# Side-chain replacements in a nanobody against a DUF3343 domain-containing protein

Target, a DUF3343 domain-containing protein: MNEYVIVFSSSFYTAAYARDRLLQAGINTNLMKTPAQLFGSCGYGITLITNEEGLERIKATLRQNQINWRAIFRLENERGILRYQAV

Starting nanobody, numbered sequentially along the chain: QVQLQESGGGLVQAGGSLRLSCAASGRTSIINIMGWFRKAPGKEREFVAAIRLSSGTTYYADSVKGRFAFSRDNAKNTVYLQMNSLKPEDTAVYYCVAITIEGETDPPSTIIFYWGQGTQVTVSS

Modelled complex:
Amino acid sequence: MNEYVIVFSSSFYTAAYARDRLLQAGINTNLMKTPAQLFGSCGYGITLITNEEGLERIKATLRQNQINWRAIFRLENERGILRYQAV
Amino acid sequence: QVQLQESGGGLVQAGGSLRLSCAASGRTSIINIMGWFRKAPGKEREFVAAIRLSSGTTYYADSVKGRFAFSRDNAKNTVYLQMNSLKPEDTAVYYCVAITIEGETDPPSTIIFYWGQGTQVTVSS
């Protein structure tokens, strides 16, 4: 189980729409305003805790709804340093 | 590789003001963003304000817009958060953050958060 951040290249509406489409597929996520700003983009992202199989379900669901993401980061916490690694 | 030293916290009455400072040292040339988060008891850590050092662009959480103002020293090693019209809800430990963005790609490959130790802000009624 890992924490993931999915960043969209567009407005709050894209992240909220993605969350709603994922929820309809039985996948809970959280809107996360702050991390998207940290990636140099204006806007929003979603966060969740899942495994690799769960992440592939998320990608498939987003593709089925024609939602493009800009990046997916895995949060890694090693020796107190928080690292977001693109996957 | 980056060290952060916060200062300026304290006890203040509602409606009052405080100015937080955060001095960065070490490999400061790799820092892309400096900012502030806060953590109140029983709440998740939340974003407060940030500045992108290359452009000077600032960002604020909705809960602090109009009351908090970000500024920086021209040397780019120190940032300030002016907190005005303080409310009891602003009571929290405030953490300075320095964010590095690695990779020449868009989007980047790695993003690292360096955190300060925190400074307590307490707003009494």
């Amino acid at each position: 189980m890992n924490e993931y951040v999915i960043v969209f290249s567009s407005s709050f509406y894209t992240a909220a729409y993605a969350r709603d489409r994922l929820l309809q597929a039985g996948i809970n996520t959280n809107l996360m305003k702050t991390p998207a700003q940290l990636f140099g983009s204006c806007g929003y992202g979603i966060t969740l805790i899942t495994n690799e199989e769960g992440l592939e379900r998320i990608k498939a669901t987003l593709r089925q709804n024609q939602i493009n993401w800009r990046a997916i980061f895995r949060l890694e916490n090693e020796r107190g340093i928080l690292r977001y690694q693109a996957v | 590789q980056v060290q952060l030293q916060e200062s300026g916290g304290g006890l203040v009455q509602a409606g009052g003001s405080l100015r937080l400072s955060c001095a960065a040292s070490g490999r400061t040339s790799i820092i892309n963003i400096m900012g502030w988060f806060r953590k109140a008891p029983g709440k998740e850590r939340e974003f407060v304000a940030a500045i992108r050092l290359s452009s000077g662009t600032t960002y604020y959480a909705d809960s602090v817009k109009g009351r908090f103002a970000f500024s920086r020293d021209n040397a780019k090693n120190t940032v300030y958060l002016q907190m005005n019209s303080l409310k009891p809800e602003d009571t929290a430990v405030y953490y300075c953050v320095a964010i590095t963005i690695e990779g020449e790609t868009d989007p980047p490959s790695t993003i690292i958060f360096y955190w300060g130790q925190g400074t307590q802000v307490t707003v009494s009624s």

All structures and binding outcomes here were predicted by computation, and none was measured.

## Thr110→Ala and Ile111→Val

Set against the starting nanobody, this CDR3 mutant showed superior predicted binding. Thr110 had touched target Arg83 and hydrogen-bonded to Gln85, whereas alanine only rested against Gln85. Val111 lost contact with target Phe73 but kept Phe39 and the backbone hydrogen bond to Tyr84. Binder Glu102 gained a salt bridge to target Arg83, perhaps because the smaller side chains let the loop settle differently. The mutant became the parent sequence.

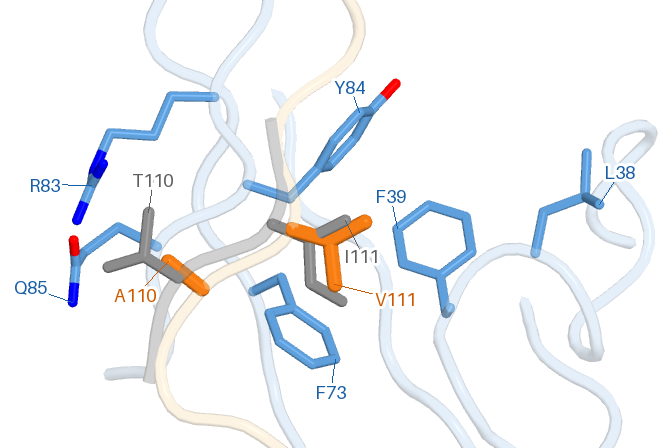
Thr110→Ala and Ile111→Val near target Phe39, Phe73, Arg83 and Gln85, with old side chains gray, new ones orange and target residues blue. Here and below, any dashes link polar atoms that lie close in one sampled model; the text follows the consensus of the predictions, so the two can differ.

## Asp106→Gln and Ala110→Arg

Once these replacements were in the sequence, predicted affinity was far lower. No reliable complex emerged. Glutamine lacked the charge behind Asp106's salt bridge to target Arg70, and arginine put a positive charge near target Arg83, so either could have been responsible.

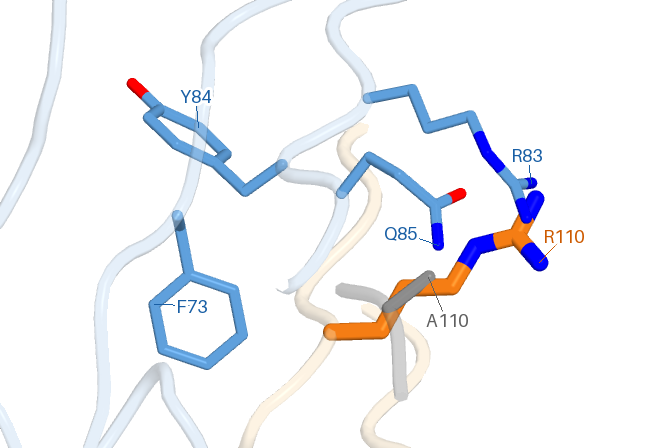
Ala110→Arg, overlaid on the parent's pose, near target Arg83 and Gln85.

## Pro107→Lys and Tyr114→Phe

When these replacements were made, the nanobody was predicted to bind about equally well. Lys107 gave up proline's contact with target Ala71, while Phe114 met target Ile81 as tyrosine had. The Asp106 salt bridge and Ala110's contact disappeared, but binder Phe113 reached target Leu38, possibly compensating. The parent sequence was kept.

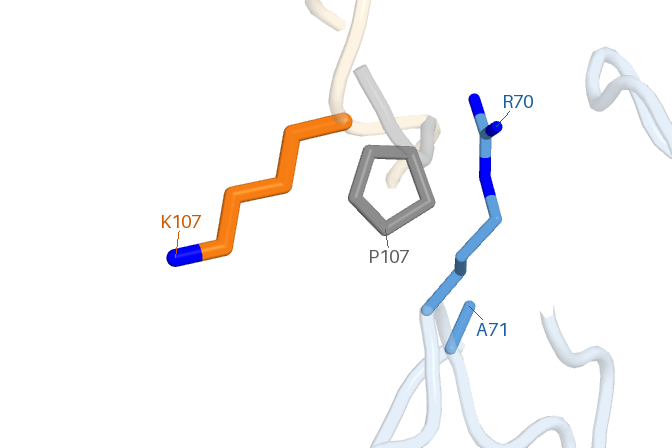
Pro107→Lys beside target Arg70 and Ala71.

## Pro108→Asn and Val111→Ile

This pair pushed predicted binding sharply downward. The mutant could not be placed with confidence. Pro108 had lain against target Phe73, and Val111 against Phe39. Since the starting nanobody accommodated Ile111, losing the rigid, nonpolar proline seemed the likelier cause.

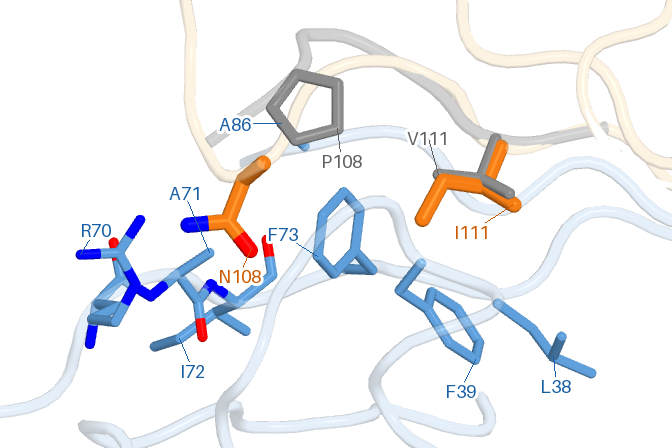
Pro108→Asn and Val111→Ile, overlaid on the parent's pose, near target Phe39 and Phe73.

## Asp106→Tyr

With Asp106→Tyr in place, predicted binding rose. Aspartate had offered a salt bridge to target Arg70. Tyrosine spread across target Gly40, Ser41, Arg70 and Ala71 and hydrogen-bonded to the backbone of Phe39. Binder Phe113 also gained target Leu38, while Ala110 left Gln85. A broad ring with a polar tip apparently suited this site better than a charge, and the mutant became the parent sequence.

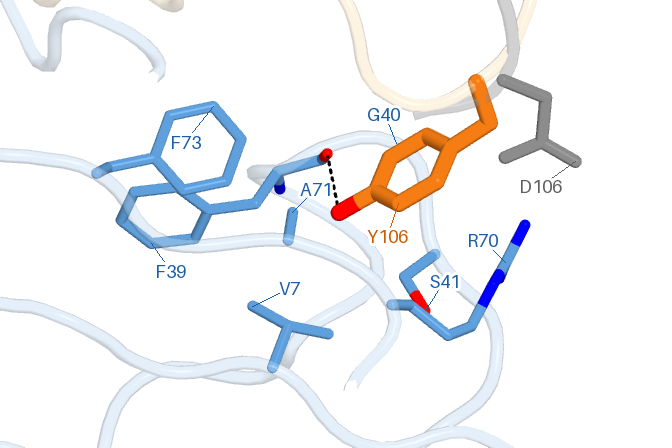
Asp106→Tyr among target Phe39, Gly40, Ser41, Arg70 and Ala71.

## Ile99→Leu

This CDR3 replacement rendered the nanobody a weaker predicted binder than the parent sequence. Both isomers touched target Leu38, but binder Val111 lost the contact with target Phe73 that it made in this parent. Moving the side chain's branch may have shifted the loop.

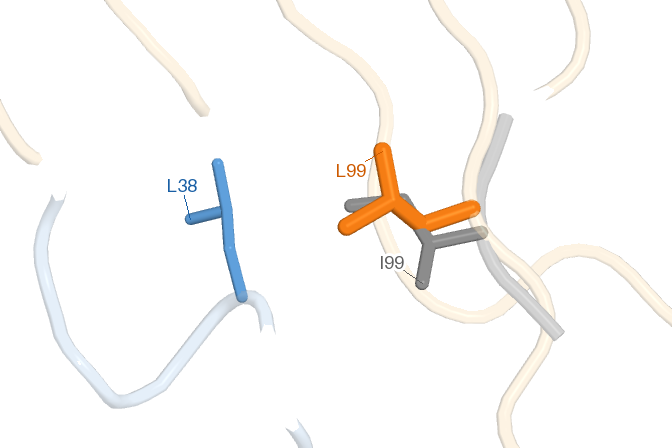
Ile99→Leu against target Leu38.

## Tyr106→Ser and Ala110→Ser

Compared with the parent sequence, this mutant had inferior predicted binding. Ser106 made no lasting target contact. Ser110 added a hydrogen bond to target Arg83 and touched Gln85, and binder Ile101 and Pro108 reached target Gly40. These gains probably could not make up for the missing ring.

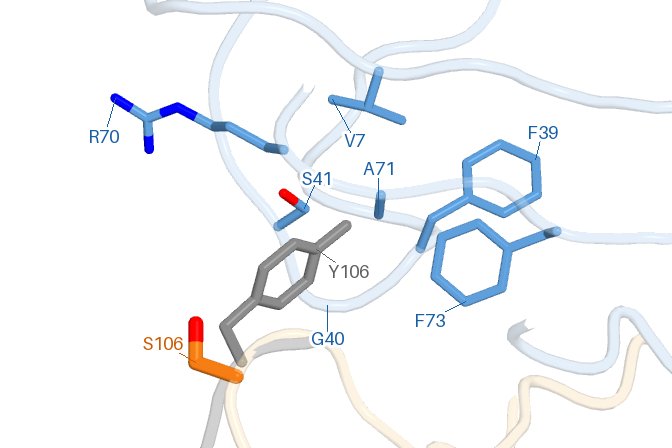
Tyr106→Ser near target Phe39, Gly40, Ser41 and Arg70.

## Tyr106→Glu and Phe113→Leu

Once both were introduced, predicted affinity was much lower. Glu106 restored a salt bridge to target Arg70 but surrendered tyrosine's other contacts. Leu113 retained target Tyr84 and the backbone hydrogen bond to Leu82, yet no longer reached Leu38 or Phe39. Losing either ring could have contributed.

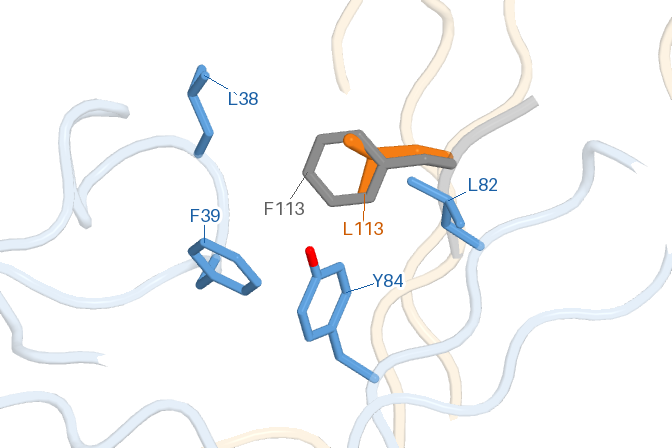
Phe113→Leu among target Leu38, Phe39, Leu82 and Tyr84.

## Arg52→Asn and Ala110→Ile

With these changes made, the nanobody was expected to bind far worse. Its position on the target became uncertain. Asparagine may have been too short to keep the hydrogen bond from CDR2 Arg52 to the backbone of target Gln37, or isoleucine too bulky where Ala110 had met target Arg83.

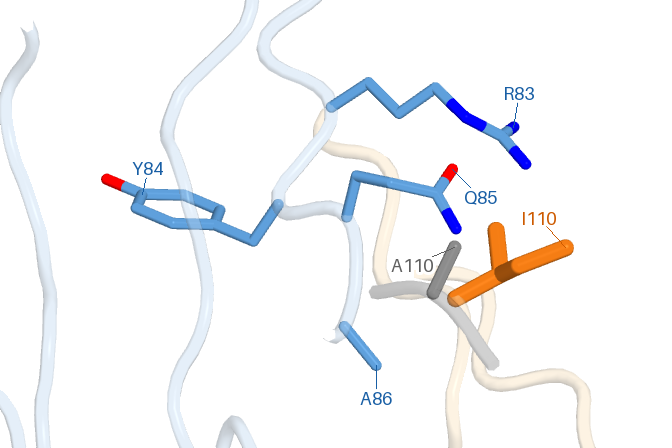
Ala110→Ile, overlaid on the parent's pose, near target Arg83 and Gln85.

## Glu102→Asp and Ala110→Leu

Together these drove predicted binding steeply downward. No dependable structure resulted. Both original residues had engaged target Arg83, so shortening the acid may have broken its salt bridge, while leucine may have crowded the same arginine.

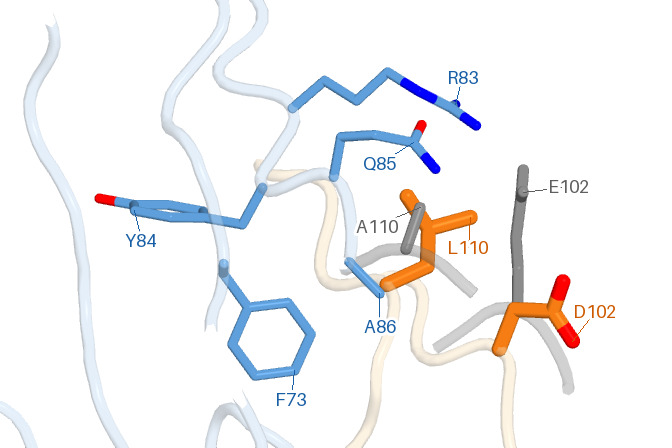
Glu102→Asp and Ala110→Leu, overlaid on the parent's pose, near target Arg83.

## Ile112→Arg

With Ile112→Arg in place, predicted binding fell severely. The complex could no longer be modelled reliably. Ile112 had lain along target Arg83, whose side chain has a nonpolar stem and a positive tip. A second arginine plausibly traded that fit for repulsion.

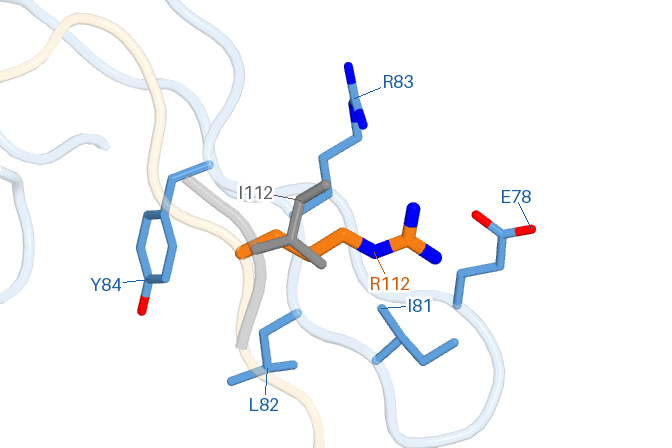
Ile112→Arg, overlaid on the parent's pose, beside target Arg83.

## Ile99→Phe and Ser109→Ile

These replacements left the nanobody far less potent in predicted binding. No convincing arrangement was found. Ile99 had touched target Leu38, and Ser109 had used its backbone to hydrogen-bond with target Gln85 and Ala86. Added bulk at either site could have disturbed the loop.

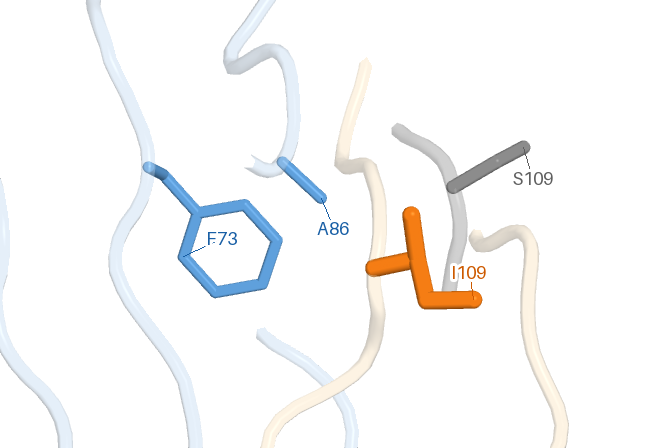
Ser109→Ile, overlaid on the parent's pose, near target Phe73 and Ala86.

## Tyr106→Trp and Phe113→Tyr

Set beside the parent sequence, this mutant was greatly inferior in predicted binding. Trp106 touched target Phe39, Arg70 and Ala71 but lost the hydrogen bond, Gly40 and Ser41. Tyr113 stayed by target Leu82 and Tyr84 but left Leu38 and Phe39, perhaps because its hydroxyl suited that nonpolar patch poorly. Framework contacts shifted too, and binder Glu44 lost its salt bridge to target Lys33.

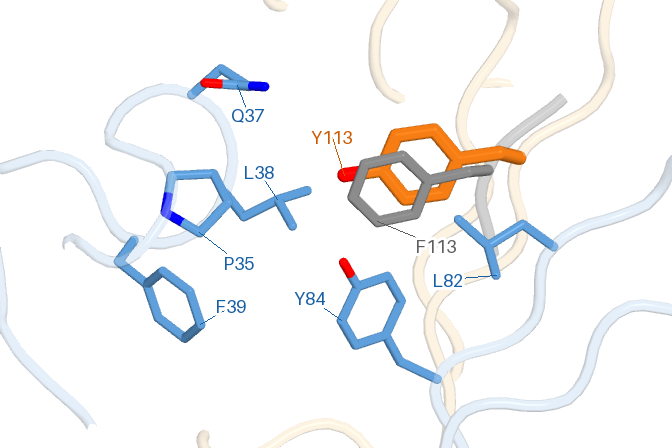
Phe113→Tyr among target Leu38, Phe39, Leu82 and Tyr84.

## Pro107→Arg and Ile112→Leu

Once this pair was present, predicted affinity was far lower. The mutant had no well-defined placement. Pro107 had touched target Ala71, and Ile112 target Arg83. Lysine had been tolerated at 107 in an earlier parent, hinting that isoleucine's strand-favoring shape mattered, though Arg107 might also have been repelled by target Arg70.

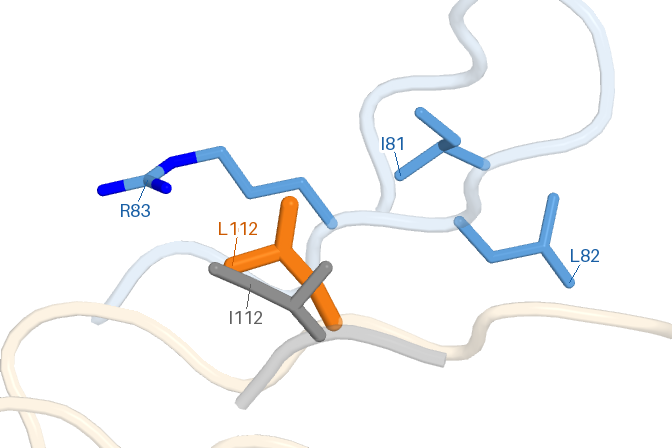
Ile112→Leu, overlaid on the parent's pose, beside target Ile81, Leu82 and Arg83.

## Tyr59→Asp

When this CDR2 replacement was made, the nanobody was predicted to bind much worse. No trustworthy complex formed in the model. Tyr59 had rested against target Gln37, and a short, charged side chain probably could not cover that surface.

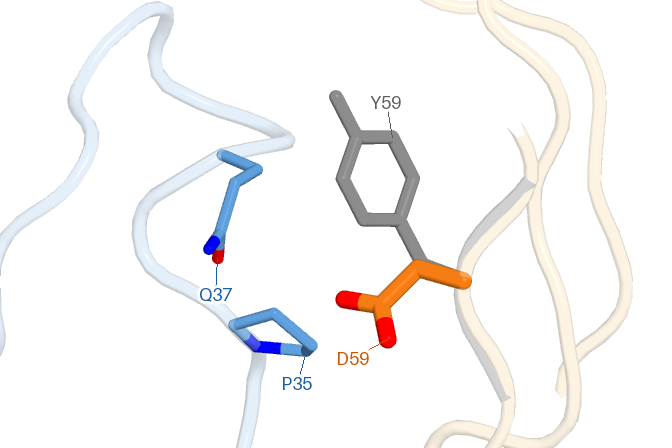
Tyr59→Asp, overlaid on the parent's pose, near target Pro35 and Gln37.

## Thr57→Ser and Tyr59→Leu

These CDR2 replacements pushed predicted binding upward. Neither residue at 57 held a steady target contact, whereas Leu59 kept target Gln37 and added Pro35. Nonpolar contact with the proline ring was the likelier explanation, although the replacements were not tested apart. The mutant became the parent sequence.

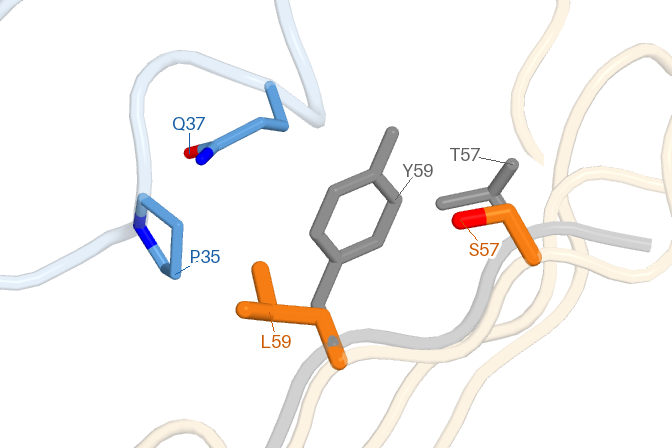
Thr57→Ser and Tyr59→Leu with target Pro35 and Gln37.

## Phe113→Pro

With Phe113→Pro in place, predicted binding dropped steeply. The model could not settle on a complex. Proline removed the ring that had met target Leu38, Phe39 and Tyr84. It also lacks a backbone NH, which may have disrupted pairing with target Leu82.

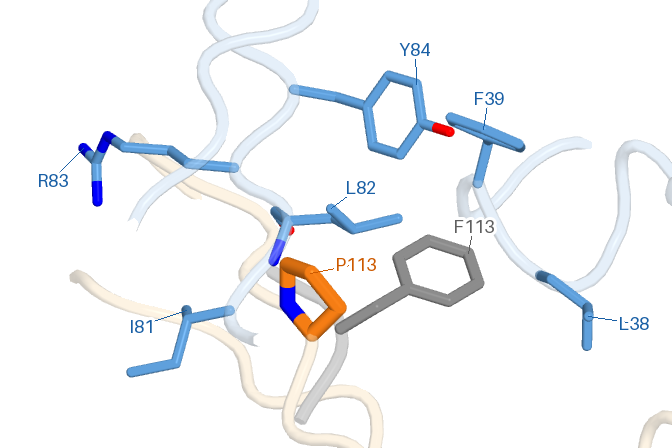
Phe113→Pro, overlaid on the parent's pose, near target Leu38, Phe39, Leu82 and Tyr84.

## Ala50→Leu and Phe113→Met

This pair made the nanobody a much weaker predicted binder. In CDR2, Leu50 pressed against target Leu38, which alanine had only grazed, but binder Ile33 and Phe37 lost that residue and the Glu44 salt bridge vanished. Met113 kept target Tyr84 and the backbone bond to Leu82 while losing Leu38 and Phe39. Crowding at 50 and the missing ring at 113 were both plausible causes.

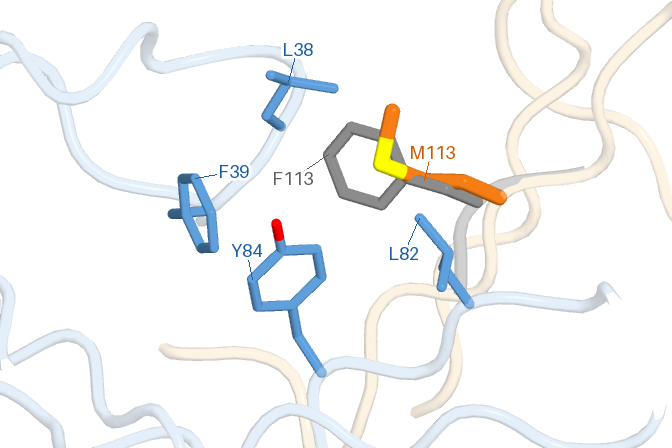
Phe113→Met among target Leu38, Phe39, Leu82 and Tyr84.

## Ile99→Arg and Tyr106→Phe

Against the parent sequence, this mutant's predicted binding was far inferior. Arg99 hydrogen-bonded to the backbone of target Gln37 but abandoned Leu38, as did binder Ile33 and Phe37. Phe106, lacking the hydroxyl, retained only target Arg70. Binder Trp115 gained a backbone bond to target Gly80, which apparently did not offset these losses or that of the Glu44 salt bridge.

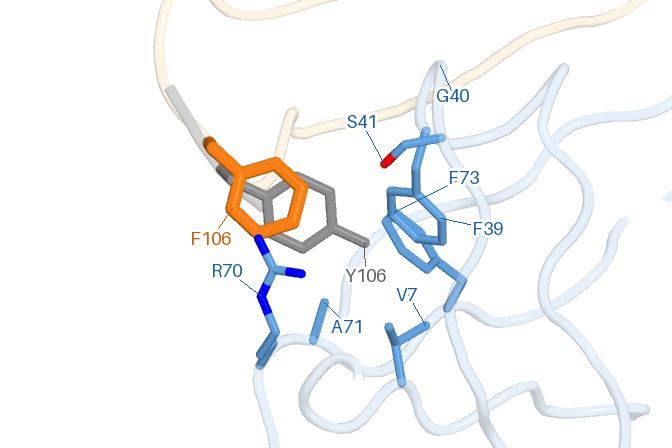
Tyr106→Phe near target Phe39, Gly40, Ser41 and Arg70.

## The resulting nanobody

The best design carried Thr57→Ser, Tyr59→Leu, Asp106→Tyr, Thr110→Ala and Ile111→Val. It had a confidently modelled interface and was predicted to bind far better than the starting nanobody.

Final sequence: QVQLQESGGGLVQAGGSLRLSCAASGRTSIINIMGWFRKAPGKEREFVAAIRLSSGSTLYADSVKGRFAFSRDNAKNTVYLQMNSLKPEDTAVYYCVAITIEGETYPPSAVIFYWGQGTQVTVSS

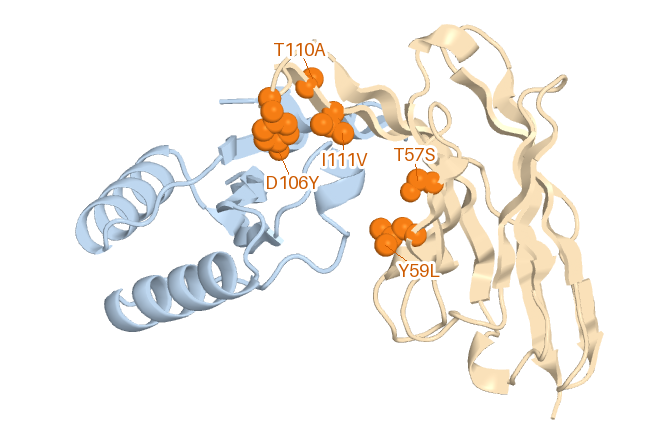
The final complex, with the target pale blue, the nanobody pale orange and side chains that differ from the start shown as orange spheres.

## What this target wants from a binder

The predictions favored a CDR3 paired with the target's strand through the backbones of binder Ser109, Val111 and Phe113. They also favored nonpolar cover for target Leu38 and Phe39, supplied by binder Ile33, Phe37, Phe47, Ile99, Val111 and Phe113, with binder Pro108 and Val111 meeting target Phe73.

At binder position 106, tyrosine was preferred, offering both a broad ring and a hydrogen bond. Target Arg83 was best served by binder Glu102, a small residue at 110 and isoleucine at 112. Leucine at binder position 59 suited target Pro35 and Gln37.

The predictions argued against aspartate at 59, leucine at 99, arginine at 112 and proline at 113. Bulky residues at 110 and other substitutes for Phe113 also fared badly, although each was tested only alongside a second replacement.